Engineer: The target is an anti-sigma factor antagonist from Acidobacteriota, possibly one domain of it: MRARAMQASVRQSGNATIVDVVGDIDLENSPRLRKTLLEALRQAPRVIVNLQQVGYIDSSGIASLVEGLKESQTRKTRFILFGLSKAAREVFRLTRLIHVFEVYETEEQALAA

The starting design is a 63-residue minibinder: PSVFDEVYRLQRPVRRVVRRIYEAAAEAGGSEEAEEIARREARFLRRPFLIFVRLILINYLNN

Predicted starting complex, target first:
Amino acid sequence: MRARAMQASVRQSGNATIVDVVGDIDLENSPRLRKTLLEALRQAPRVIVNLQQVGYIDSSGIASLVEGLKESQTRKTRFILFGLSKAAREVFRLTRLIHVFEVYETEEQALAA
Amino acid sequence: PSVFDEVYRLQRPVRRVVRRIYEAAAEAGGSEEAEEIARREARFLRRPFLIFVRLILINYLNN
């Protein structure tokens, strides 16, 4: 099984920068995701990551998000995720990171936070 | 040092084995049964690795 190439795009919604991720996050693309997240965090007070179209995320993808979280703590910015699939949620649960990140189900919830 | 680089390096062999599991299912015809077996085997492999990586990630966040 070969996943589609991951796409990560950046848009603005109100005072937040939203990073829309489409496709599986794995070794082929997690470095690019990491760069995108860190750049967004350097430039915006709120960064929201849309994971609704992410079917799977491996430990390298999780490490990218963890570096984003650490960067947000350093910069005192908000780093919010939404739209975890069932498979992605299991990865977060197994790593016990589900409680460390601010996670919502929808874009509307993430924007209202 | 980047925790991303550490986890990335550790993930390489795991991904290689998981990829081989799915390739074997495709070689066996790609039936729903073969795919389900592959998903179970991949999950069995990934789960202990994710638990191990948790310690690396938690230590990074605490420092």

Where do they meet?

Analyst: Two binder helices lie across a largely helical site. The first covers the target's L27, P31, S59, A63 and E67, and the second reaches Y56, V66, K70 and the stretch around L94. All structures and outcomes here are computed predictions, and real binding may differ.

Engineer: What does Q11N/R54Y/Y60F do to the binder?

Analyst: Q11 hydrogen bonds to target S59, R54 lies against T95 and R96, and Y60 meets V66, E67 and K70. Predicted affinity is lower than at the start. No reliable binding pose emerges, so contacts cannot show which replacement is responsible.

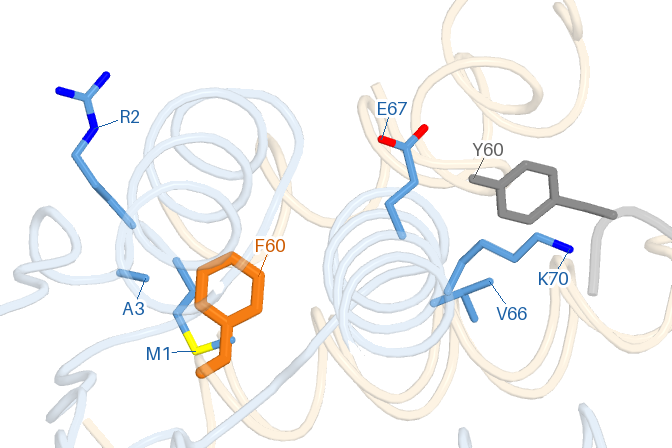
Y60F is overlaid on the earlier pose near target V66, E67 and K70, with the old side chain gray, the new one orange and target residues blue. These views use one predicted model apiece and draw its polar contacts as dashes; the text goes by what most predictions agree on, which may be fewer bonds.

Engineer: And F4I/Q11M/R54E?

Analyst: Alongside Q11 and R54, this changes F4, whose ring sits among target residues including P31, R34, A63 and E67. The modelled interaction gets weaker, and the binder's placement is uncertain. Isoleucine may cover that patch poorly, but its effect is not isolated.

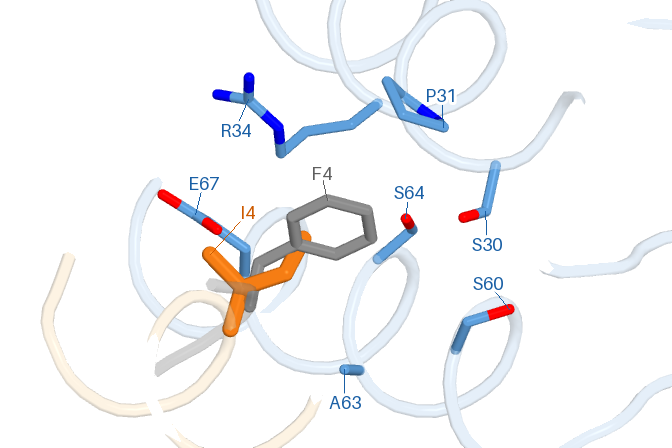
F4I is shown with target P31, R34, A63 and E67.

Engineer: What about R47I/Y60K/L61K?

Analyst: R47 touches target L94, while Y60 and L61 gather around V66. This variant has lower predicted affinity and no dependable pose. Lysines plausibly suit neither the nonpolar V66 nor the positive K70 nearby.

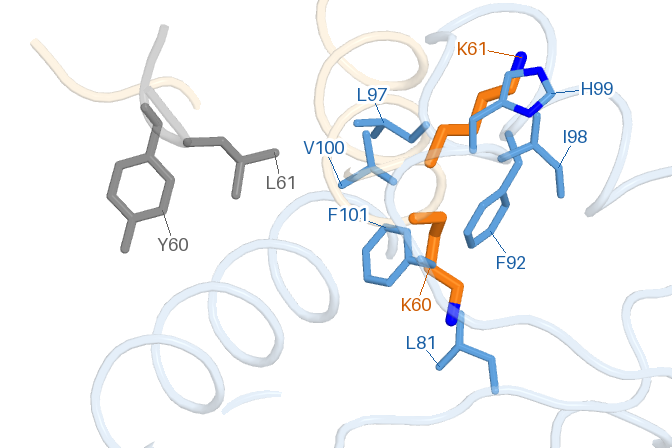
Y60K/L61K is overlaid on the earlier pose, with target F92, L97 and V100 drawn.

Engineer: How does Y8R/R9A/Y22F fare?

Analyst: Y8 rests against target L27 and P31 and hydrogen bonds to the L27 backbone; R9 and Y22 make no lasting contact. The modelled interaction weakens, with no clear pose. Losing the ring at position 8 is a possible cause.

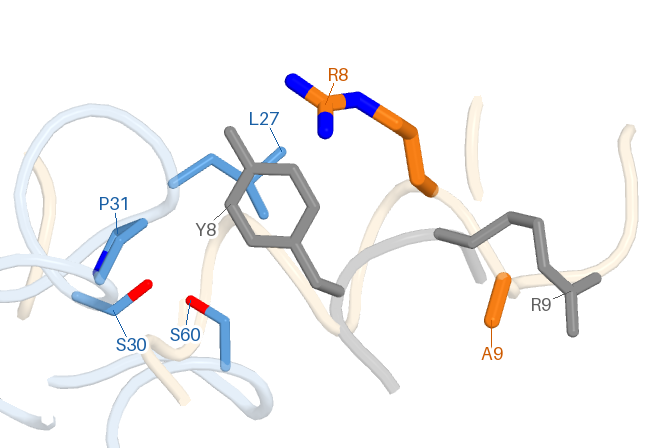
Y8R/R9A is overlaid on the earlier pose, with target L27, S30 and P31.

Engineer: What happens with R19N alone?

Analyst: R19, in the first helix, only grazes target E28. Predicted affinity is much higher, and this becomes the best design so far. N19 has no persistent partner on the target, so the contacts do not explain the gain.

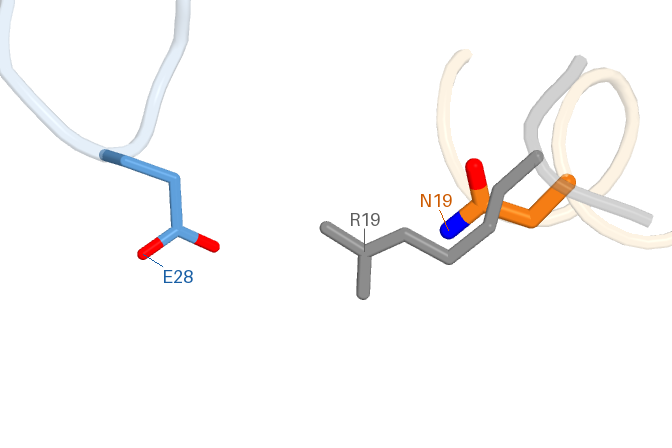
R19N is shown with target E28.

Engineer: With N19 carried forward, what does L57A do?

Analyst: L57, in the second helix, sits against target A63 and V66. The modelled interaction gets much weaker, and the binder cannot be placed reliably. Alanine is probably too short to cover this nonpolar surface.

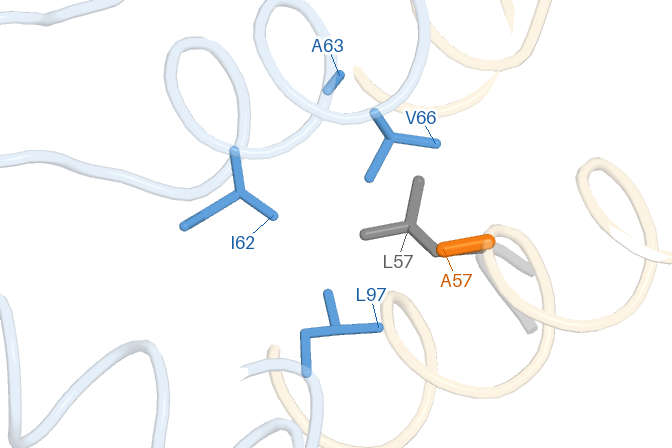
L57A is shown with target I62, A63, V66 and L97.

Engineer: And Y8F/R47Y?

Analyst: Y8 holds target L27 and P31, and R47 touches L94 near the similarly charged R93. Predicted affinity is far lower, with the pose unresolved. Phenylalanine lacks tyrosine's hydrogen-bonding hydroxyl, but either replacement could be responsible.

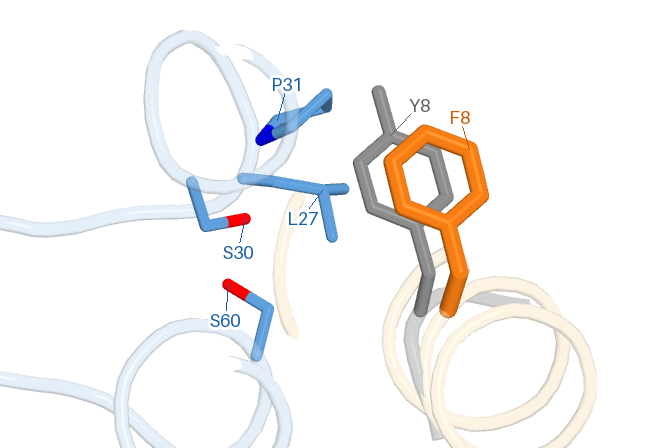
Y8F is shown with target L27, S30, P31 and S60.

Engineer: What about Y8I/V53T?

Analyst: Besides Y8 at target L27, this changes V53, which touches S59. The result is a much weaker modelled interaction and no settled pose. Losing the ring or adding polarity at position 53 might each disturb packing.

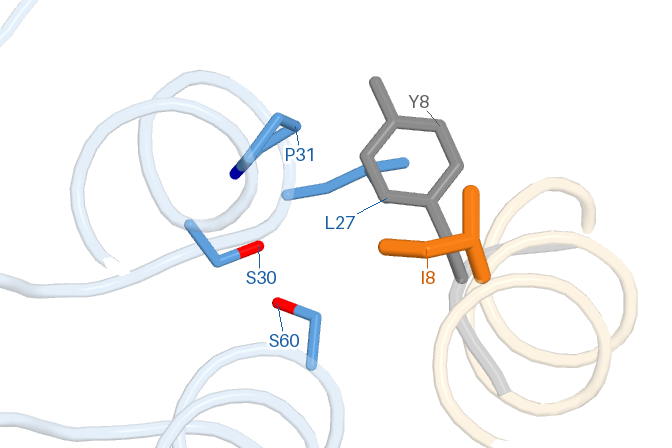
Y8I is shown beside target L27 and P31.

Engineer: What does the charge reversal R54D do?

Analyst: R54 lies against target T95 and R96, putting like charges close together. Predicted affinity is lower. D54 touches only T95, and elsewhere binder Q11 loses its hydrogen bond to S59, and R15 its salt bridge to D26. Arginine's reach may be worth more than relief from repulsion.

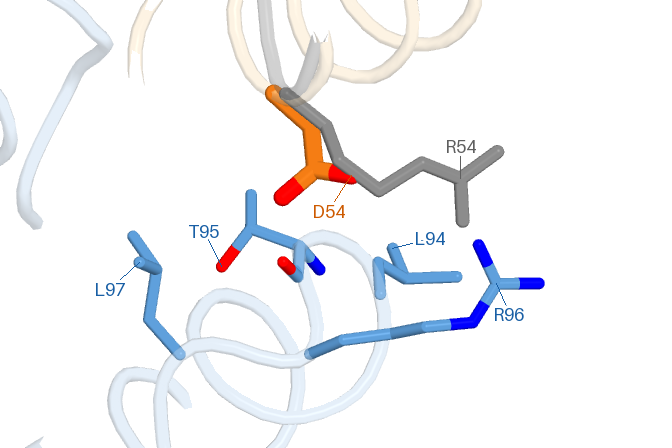
R54D is shown with target L94, T95, R96 and L97.

Engineer: And Y60T?

Analyst: Y60 spans target V66, E67 and K70. The modelled interaction becomes far weaker, leaving no trustworthy pose. Threonine probably cannot span that surface, and its branched side chain also suits helices less well.

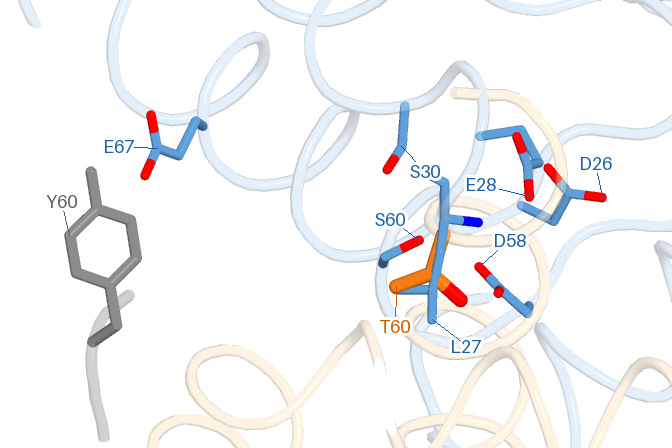
Y60T is overlaid on the earlier pose, with target L27, D58, S60 and E67 drawn.

Engineer: How about V3Q/R12E/Y22L?

Analyst: V3 touches target E67, R12 touches L27, and Y22 has no regular partner. Predicted affinity drops sharply, and the placement is uncertain. Glutamate might be repelled by the target's D26 and E28, though nothing isolates that effect.

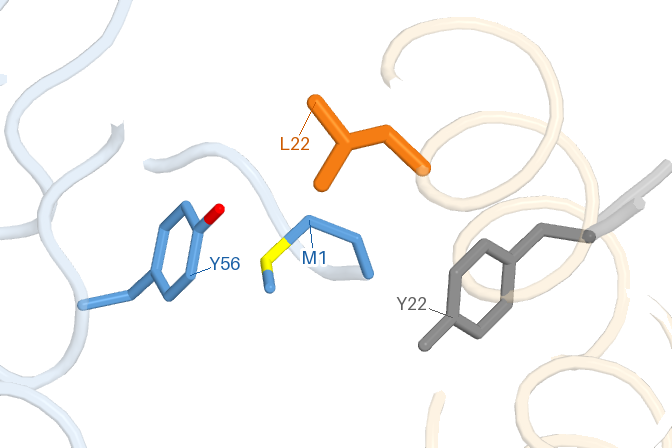
Y22L is overlaid on the earlier pose, with target M1 and Y56.

Engineer: What comes of F4L/Q11L/R12Q?

Analyst: F4 covers the patch around target P31 and A63. Q11 and R12 both touch L27, and Q11 also bonds to S59. The modelled interaction is much weaker, without a reliable pose. Leucines supply neither an aromatic face nor a side-chain hydrogen bond, and either loss could matter.

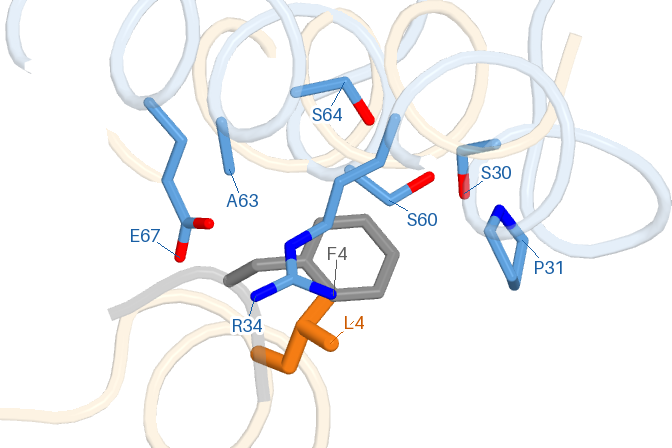
F4L is overlaid on the earlier pose among target P31, R34, A63 and E67.

Engineer: And R15D/L55E/L57F?

Analyst: R15 forms a salt bridge with target D26 and touches L27, L55 has no lasting contact, and L57 meets A63 and V66. Predicted affinity is higher, so all three replacements carry forward. F57 keeps leucine's partners and adds target I62, T95 and L97. D15 still touches L27 but sits near the negative D58, and E55 makes no lasting contact. Fuller nonpolar packing by the ring is a plausible reason, though this variant cannot assign credit.

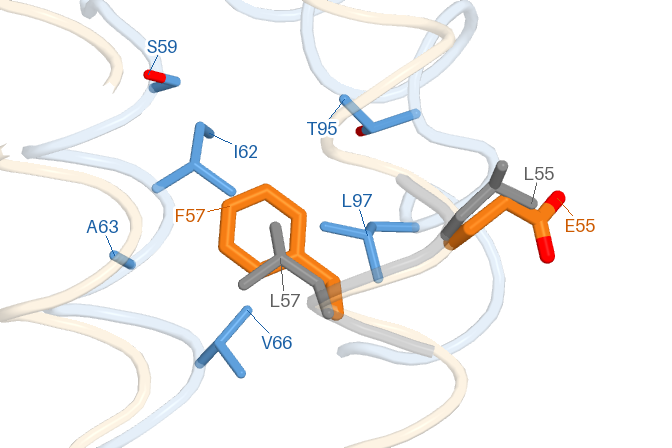
L57F/L55E is shown with target I62, A63, V66, T95 and L97.

Engineer: What does R12L/N63Q do on that background?

Analyst: R12 leans on target L27, and the binder's terminal N63 just brushes K70. The modelled interaction gets far weaker. Q63 and L61 gain backbone hydrogen bonds to target K70, but L12 leaves L27, and binder Y8 loses its hydrogen bond and its contact with P31. Losses along the first helix seem to outweigh gains at the tail.

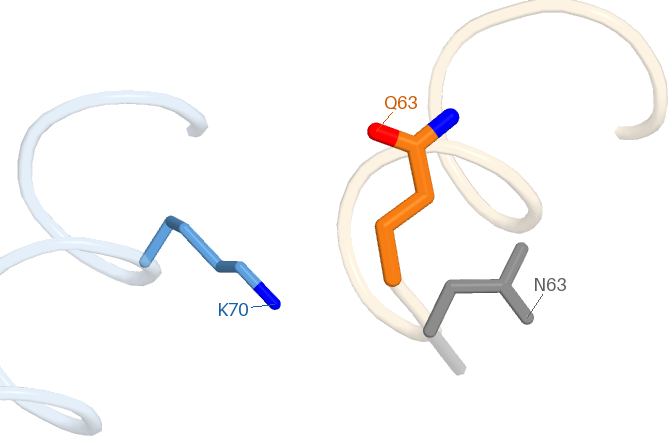
N63Q is shown with target K70.

Engineer: And V7Y/Y8M?

Analyst: V7 fits against target S59 and A63, and Y8 against L27 and P31. Predicted affinity is much lower, and no convincing pose appears. Tyrosine may crowd position 7, while methionine removes the neighbouring ring.

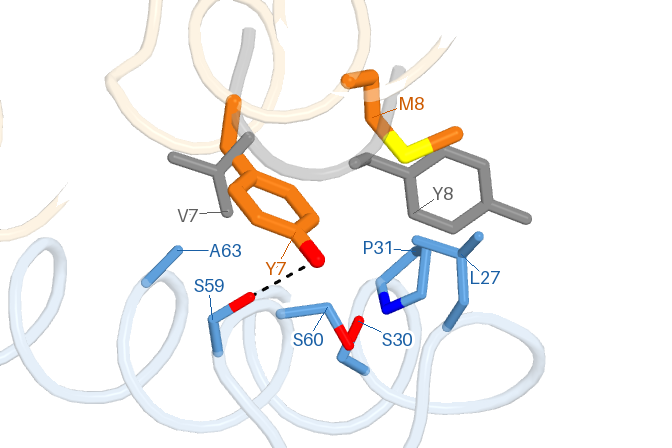
V7Y/Y8M is shown with target L27, P31, S59 and A63.

Engineer: What about F57H?

Analyst: F57 contacts target I62, A63, V66, T95 and L97. The modelled interaction weakens greatly. H57 retains those partners except T95, and some first-helix contacts shift. Its smaller, polar ring probably suits this greasy patch poorly. Together with L57A, that suggests a need for nonpolar bulk.

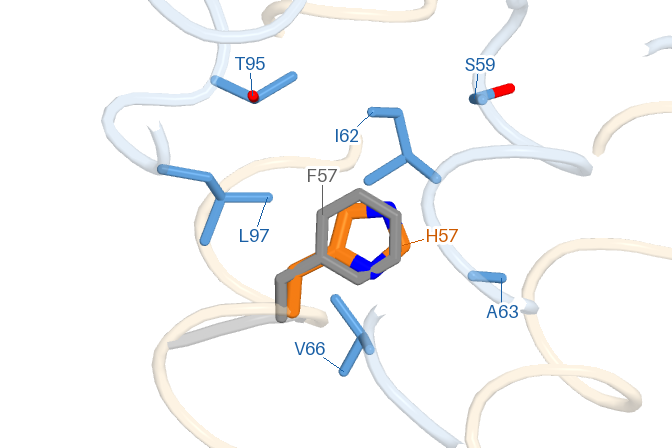
F57H is shown among target I62, A63, V66, T95 and L97.

Engineer: How does Y8Q/Q11K/R47Y fare?

Analyst: Y8 engages target L27 and P31, Q11 touches L27 and D58 and bonds to S59, and R47 meets L94. Predicted affinity falls a long way. K11 gains a salt bridge to target D58 and Y47 reaches E90, but Q8 merely touches L27, and the old hydrogen bonds from positions 8 and 11 disappear. The new charge pair apparently cannot compensate.

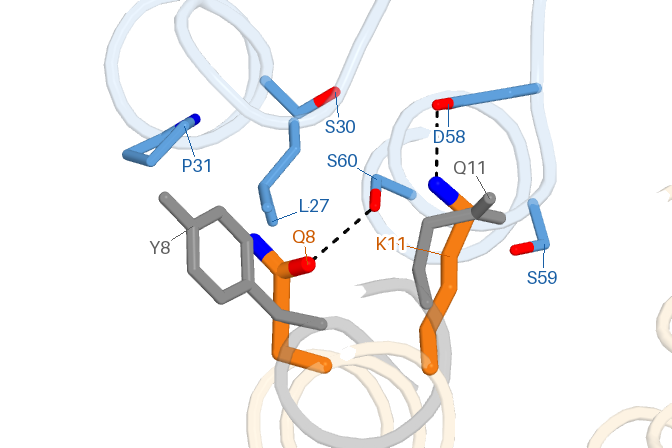
Q11K/Y8Q is shown with target L27, P31, D58 and S59.

Engineer: And Y8N by itself?

Analyst: Y8 lies across target L27 and P31, bonding to the L27 backbone. The modelled interaction is far weaker. N8 touches L27 but loses that bond and P31, although binder Q11 and R46 gain polar contacts with D58. Asparagine likely lacks tyrosine's reach and surface.

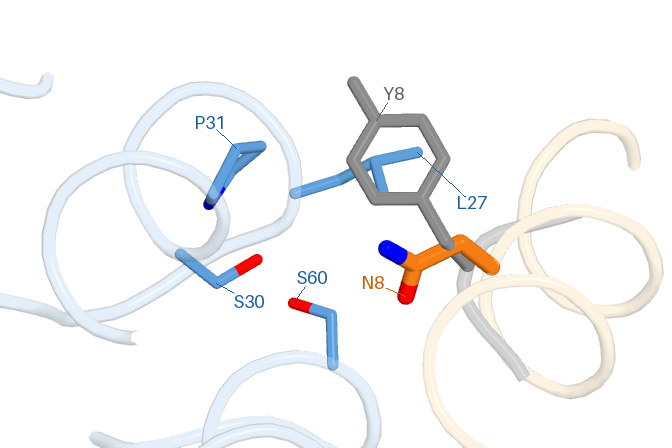
Y8N is shown with target L27, S30, P31 and S60.

Engineer: What does R9A/F49L do?

Analyst: R9 has no regular target partner, and F49 only skims S59. Predicted affinity is higher, and both replacements are kept. L49 and L50 now rest against target S59 and binder R43 reaches Y56, though Q11 loses its bond to the S59 backbone. Leucine may seat the second helix better, and alanine may stabilize the first; their effects are not separated.

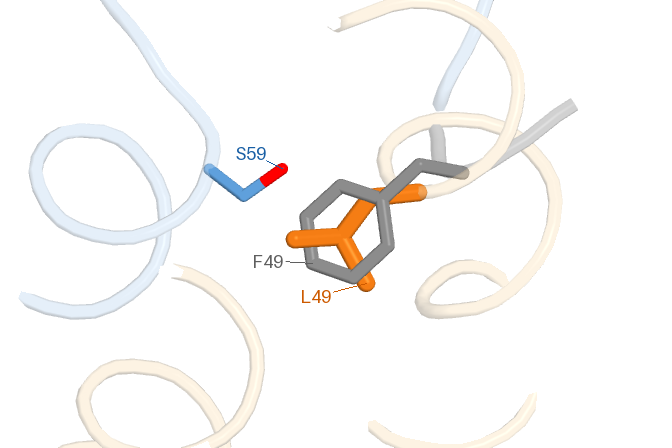
F49L is shown with target S59.

Engineer: Which design is best overall?

Analyst: The one carrying R9A/R15D/R19N/F49L/L55E/L57F, with a confidently modelled interface and much higher predicted affinity than the start: PSVFDEVYALQRPVDRVVNRIYEAAAEAGGSEEAEEIARREARFLRRPLLIFVREIFINYLNN

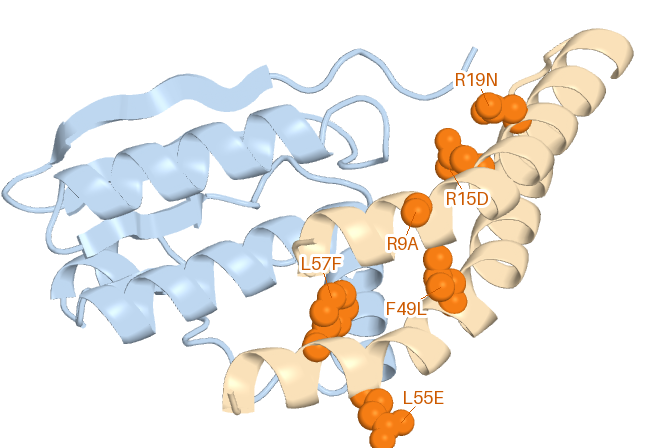
The final complex has the target pale blue, the binder pale orange and the side chains changed from the start as orange spheres.

Engineer: So what does this target want from a binder?

Analyst: The predictions favor large side chains on its nonpolar patches. Single replacements give the clearest support for binder Y8 against target L27 and P31, F57 against I62, A63, V66 and L97, and Y60 across V66, E67 and K70. They also favor the long R54 over aspartate beside target R96, and asparagine over arginine at binder position 19, for reasons the contacts leave open.

The binder's F4, small V7, polar Q11 and leucines 49, 50 and 61 fill out the interface, though their support comes only from contacts or combined replacements. The predictions argue against shrinking positions 8, 57 and 60, putting a polar ring at 57, or giving up packing and hydrogen bonds for an attractive charge pair.